Mutations in a minibinder against a Rossellomorea NUDIX hydrolase

The target is a NUDIX hydrolase from Rossellomorea, possibly a single domain of the protein. Its binding site consists of an exposed strand, a neighboring helical stretch and nearby loops.

Target sequence: MKRYNLIVIFNEAMDRVLLCRRRKDPYQGLSNFIGGKIEEGESGQAAAYREMEEESGLTGEDVSLFHLMDLTYHLSGFDLEVYAGRCMRDVDVHGEENELYWSPLDVDFTDQTHYAGEGSLGHILAHAALYKSLFFQETMEVK

Starting minibinder, 64 residues: MDEKLKKFIEQIKEIARKTFPNALAIFFRPEKDEKGEPSALITIVIMYNIKGELVIMEFRAPLQ

All structures and binding outcomes here are computed predictions, and none comes from an assay.

The binder's third strand pairs with the target through backbone hydrogen bonds to target Asp70, Thr72 and His74. Its first helix lies against target His123, Ala126, His127, Leu130 and Tyr131. Each step mutates one binder residue in the parent, the best design so far.

Step 1 is Leu54Lys, in the third strand, where the leucine rests against target Leu75. After the mutation, the binder likely binds as before, and the parent stays. Lysine also reaches Leu75, probably because the hydrocarbon part of its side chain can stand in for leucine.

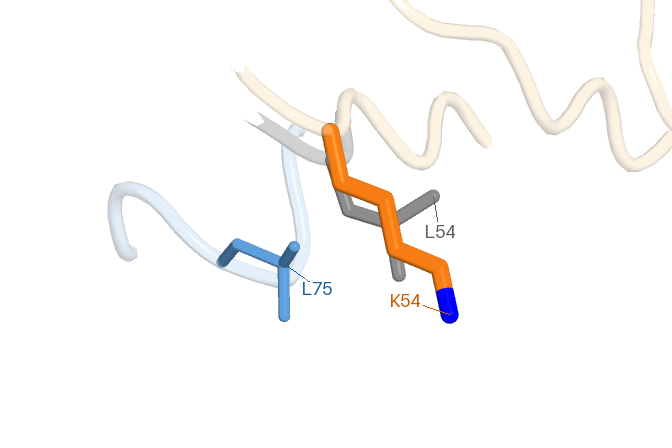
Leu54Lys beside target Leu75, with the old side chain gray, the new one orange and the target residue blue. Here and below, any dashes link polar atoms that lie close in one sampled model; the text goes by what most predictions agree on, which may be fewer bonds.

Step 2 is Gln11Glu, at a first-helix position touching target Leu130. It appears inconsequential for predicted binding and is not kept. Glutamate has nearly the same shape and keeps the contact, so the added charge seems to matter little.

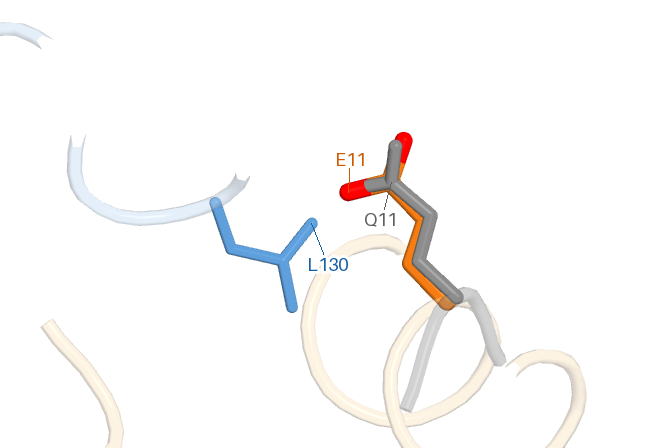
Gln11Glu beside target Leu130.

Step 3 is Pro62Asp, at the end of the third strand. The proline lies against target Tyr131 and hydrogen bonds to it through the backbone. Against the parent, the variant loses heavily on predicted affinity and is dropped. Aspartate makes no lasting target contact, and the binder also loses packing against target Gln112, Ser120 and Asp70. A short acidic side chain may be unwelcome near the acidic Asp70.

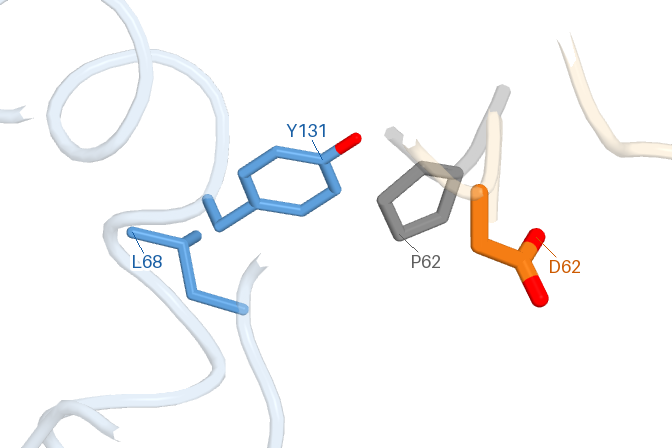
Pro62Asp with target Leu68 and Tyr131.

Step 4 is Pro62Tyr, replacing the same proline beside target Tyr131. This mutation improves predicted affinity, and the variant becomes the parent. The backbone hydrogen bond survives, although position 62 no longer packs against Tyr131, and binder Gln64 now reaches target Leu134. Replacing the rigid proline may let the end of the chain settle better.

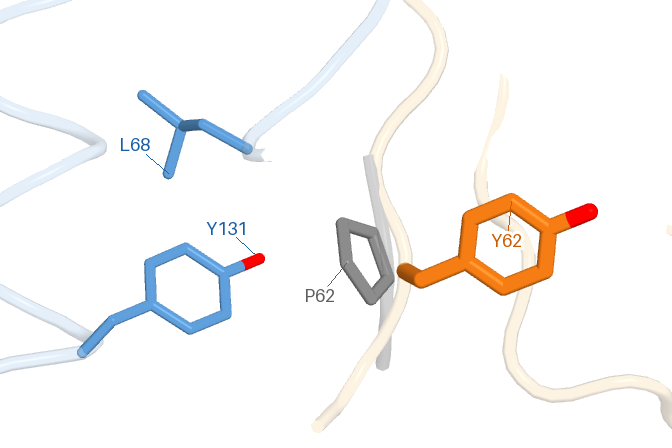
Pro62Tyr with target Leu68 and Tyr131.

Step 5 is Met57Ala, in the middle of the third strand, where methionine contacts target Leu71 and Tyr73. After the mutation, predicted binding is about the same, so methionine stays. Alanine keeps Tyr73 and loses Leu71. Hydrogen bonds appear from binder Thr19 to target His123 and from binder Tyr62 to target Asp70, perhaps offsetting the loss.

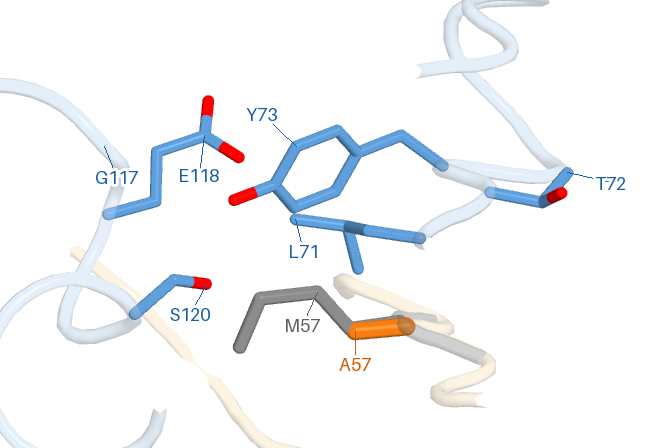
Met57Ala with target Leu71, Tyr73, Glu118 and Ser120.

Step 6 is Tyr48Ser, in the second strand. The tyrosine leans on target Glu118 and hydrogen bonds to its backbone. The change appears neutral for modelled binding and is not kept. Serine bonds to target Gln112 instead, and binder Lys51 forms a salt bridge with Glu118, while some contacts with target Asp70, His74 and Tyr131 lapse. The gains and losses may cancel.

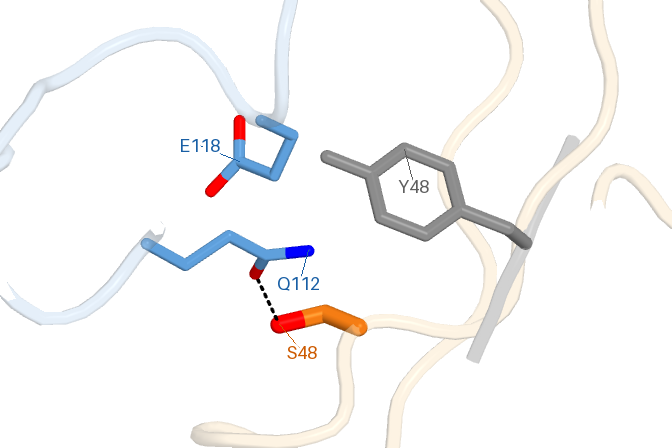
Tyr48Ser with target Gln112 and Glu118, the old binder overlaid on the new pose.

Step 7 is Met57Glu, at the methionine touching target Leu71 and Tyr73. Against the parent, the variant loses by a wide margin on predicted affinity and is dropped. No reliable bound arrangement emerges, so there are no contacts to read. The cost of burying a charge among nonpolar side chains, near target Glu118, is a plausible cause.

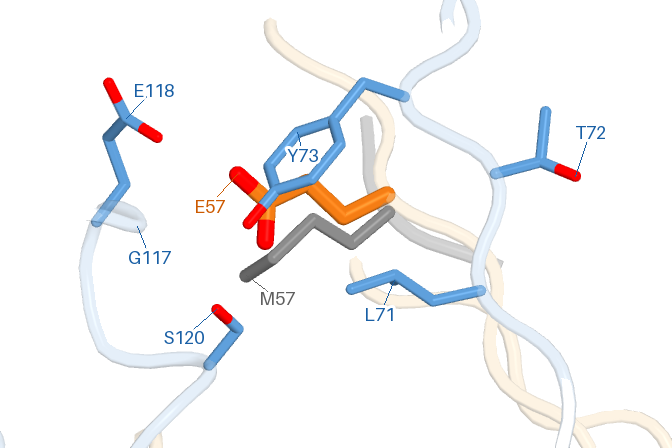
Met57Glu overlaid on the parent's pose, with target Leu71, Tyr73 and Glu118.

Step 8 is Arg60Pro, in the third strand. The arginine pairs backbone to backbone with target Asp70, lies against it and hydrogen bonds to target Thr72. The mutation greatly weakens predicted affinity and is discarded. The binder can no longer be placed with confidence. Proline has no backbone amide hydrogen and fits strands poorly, so it probably disrupts the pairing.

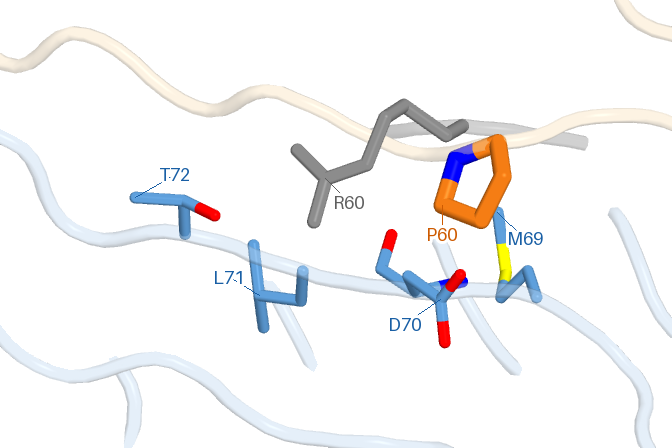
Arg60Pro overlaid on the parent's pose, with target Met69, Asp70, Leu71 and Thr72.

Step 9 is Met57Tyr, at the contact with target Leu71 and Tyr73. After the mutation, the binder is expected to bind far more loosely, and the parent stays. Tyrosine keeps both contacts and adds target Ser120 and His123, with a hydrogen bond to the latter. However, binder Phe59 loses Leu71 and Ser120, suggesting that the new ring gains its contacts by crowding a neighbor.

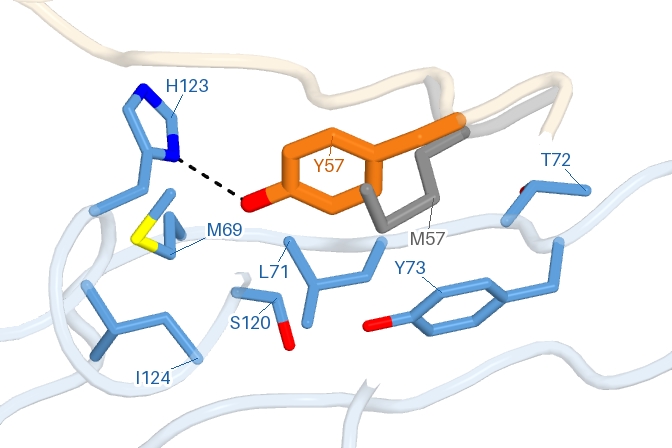
Met57Tyr with target Leu71, Tyr73, Ser120 and His123.

Step 10 is Met57His, putting a smaller ring where methionine meets target Leu71 and Tyr73. It appears strongly detrimental to predicted binding and is dropped. The model gives no dependable placement. Taken together, the variants suggest that this position accepts small or flexible nonpolar side chains but resists charge and rigid polar rings.

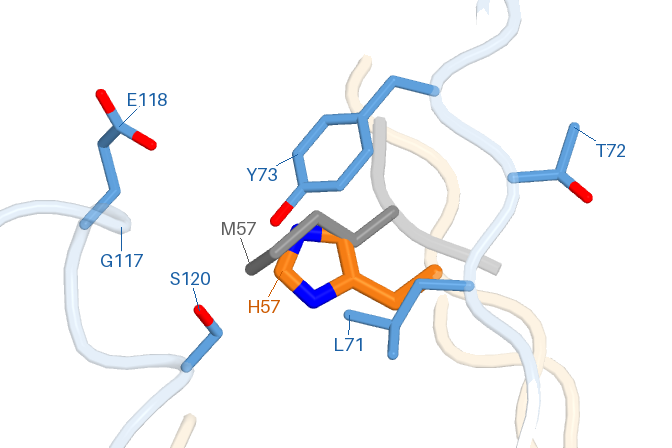
Met57His with target Leu71, Tyr73, Glu118 and Ser120.

Step 11 is Ile56Leu. This third-strand isoleucine pairs with the backbone of target His74 and touches both His74 and Leu75. The variant ties with the parent on predicted affinity and is not kept. Leucine reproduces all these contacts, as suits a side chain of the same size and character.

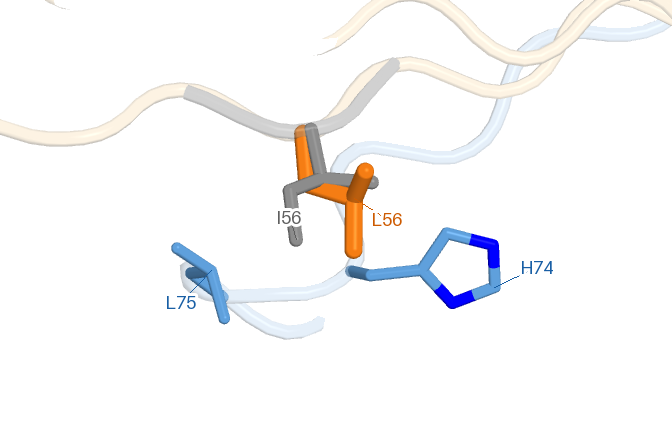
Ile56Leu with target His74 and Leu75.

Step 12 is Ala16Ser, in the first helix, where alanine only grazes target His123. The mutation greatly improves predicted affinity and joins Pro62Tyr in the new parent. Serine itself still only brushes His123. Nearby, binder Thr19 gains a hydrogen bond to His123 and contact with target Gly122. Binder Met47 replaces binder Tyr48 against target Glu118, and binder Arg60 loses its packing against target Asp70. A subtle reseating of the binder is possible, but the contacts do not explain so large a gain.

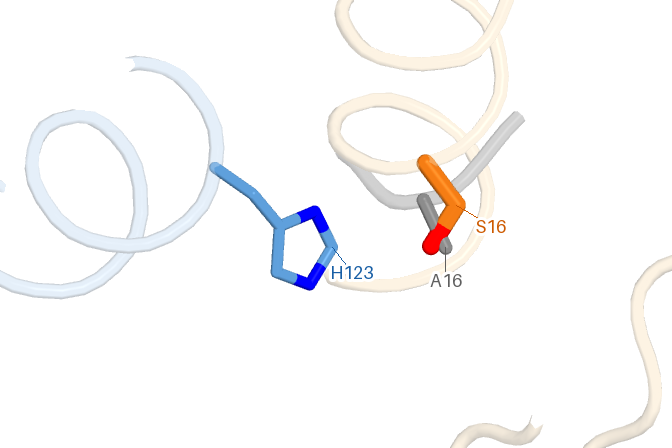
Ala16Ser beside target His123.

Step 13 is Ile15Lys. This first-helix isoleucine nestles among target His123, Ala126, His127 and Leu130. After the mutation, the binder is predicted to bind more loosely, so isoleucine stays. Of those partners, lysine keeps only Ala126, and binder Thr19 loses its hydrogen bond to His123. A branched nonpolar side chain probably fills this surface better than a long charged one.

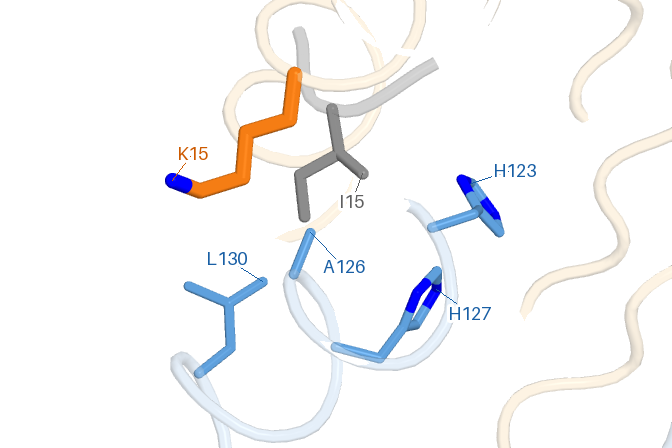
Ile15Lys with target His123, Ala126, His127 and Leu130.

Step 14 is Phe8Arg, earlier in that helix, where the ring contacts target Leu130 and Tyr131. It appears to make no difference to predicted binding and is not kept. Arginine retains both contacts and hydrogen bonds to Tyr131 and the Leu130 backbone. Losses elsewhere, including the bond from binder Thr19 to target His123, may offset these additions.

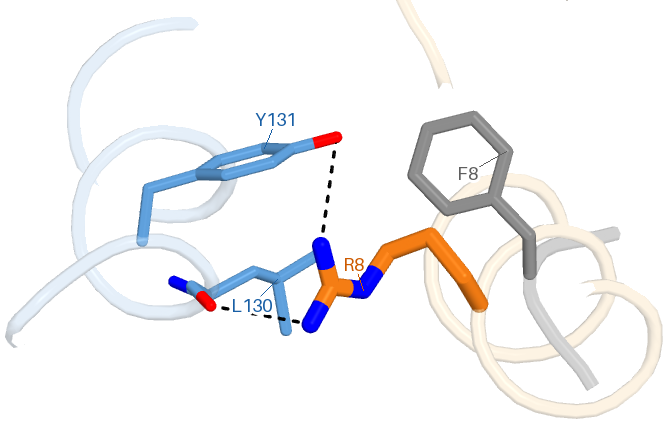
Phe8Arg with target Leu130 and Tyr131.

Step 15 is Ile56Asn, at the strand position beside target His74 and Leu75. Against the parent, the variant draws level on computed affinity, and isoleucine stays. Asparagine preserves both contacts and the backbone bond to His74. Since leucine also ties, the backbone probably matters more here than the side chain.

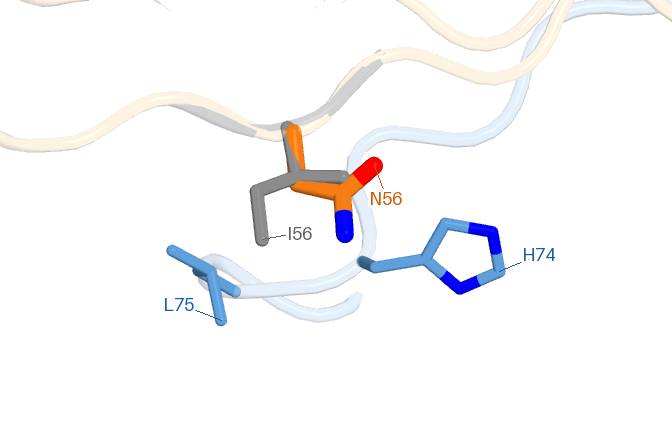
Ile56Asn with target His74 and Leu75.

Step 16 is Tyr62Met. In the current parent, the tyrosine touches target His67 and Met69, hydrogen bonds to target Asp70 and makes a backbone bond to target Tyr131. The mutation leaves predicted affinity about as is and is not kept. Methionine retains only the backbone bond, while binder Arg60 gains a salt bridge with Asp70. The ring's contacts seem dispensable, or the salt bridge may compensate for them.

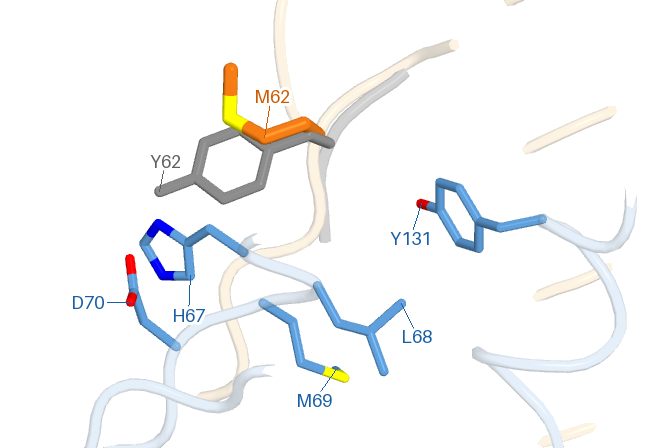
Tyr62Met with target His67, Met69, Asp70 and Tyr131.

Step 17 is Asn49Glu, in the second strand, where asparagine sits against target Glu118. After the mutation, modelled binding is looser, and the parent stays. The new glutamate has no persistent target contact, and binder Met47 also loses Glu118. Repulsion between the two acidic side chains is a likely reason.

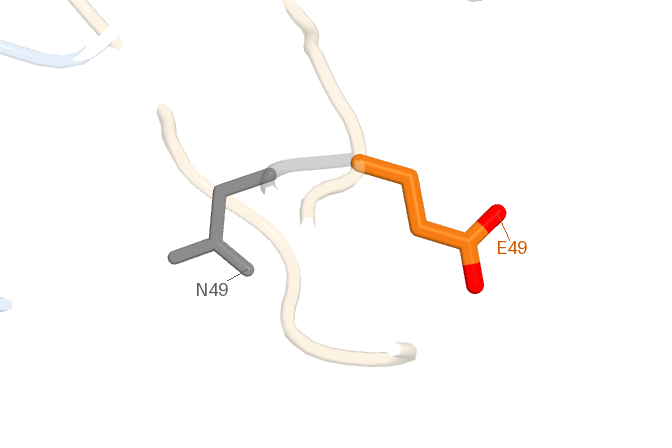
Asn49Glu with the old binder overlaid on the new pose and no target residue near enough to draw.

Step 18 is Phe20Ala, in the loop after the first helix, where the ring touches target Gly119 and His123. It appears inconsequential for predicted binding and is not kept. Alanine holds neither contact, which suggests that the ring contributes little.

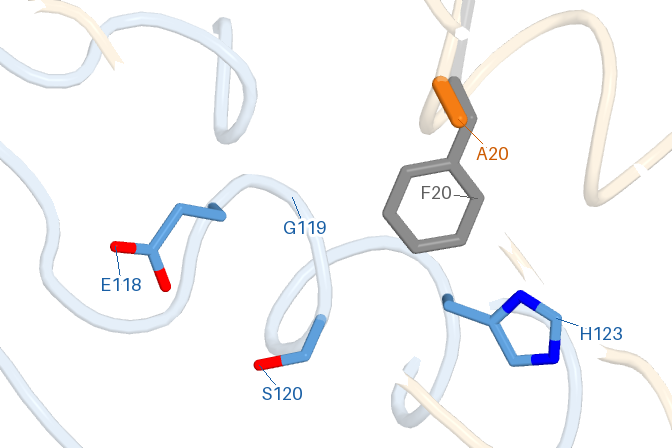
Phe20Ala with target Glu118, Gly119, Ser120 and His123.

The best design overall is Ala16Ser + Pro62Tyr. It is predicted to bind far better than the start, and its interface is modelled with confidence.

Final sequence: MDEKLKKFIEQIKEISRKTFPNALAIFFRPEKDEKGEPSALITIVIMYNIKGELVIMEFRAYLQ

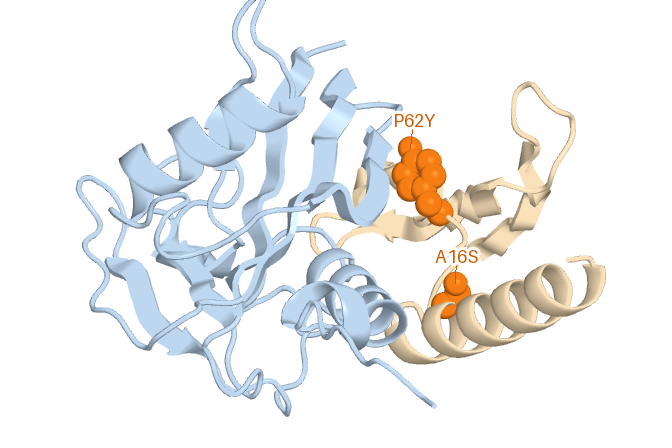
The final complex, with the target pale blue, the binder pale orange and the Ala16Ser + Pro62Tyr side chains as orange spheres.

For this target, the predictions favor a binder strand whose positions 56, 58 and 60 pair with the backbone of target His74, Thr72 and Asp70. Along that strand they favor methionine or alanine at 57, leaving room for binder Phe59 against target Met69, Leu71, Ser120 and His123, and tyrosine or methionine at 62. On the binder helix they favor nonpolar isoleucine at 15 and serine over alanine at 16, and in the second strand a neutral asparagine at 49 beside target Glu118. Binder positions 8, 11, 20, 48, 54 and 56 tolerate the single substitutions tried. The predictions disfavor proline at 60, lysine at 15, tyrosine or histidine at 57, and acidic side chains at 49, 57 and 62, which lie near the target's own Glu118 or Asp70.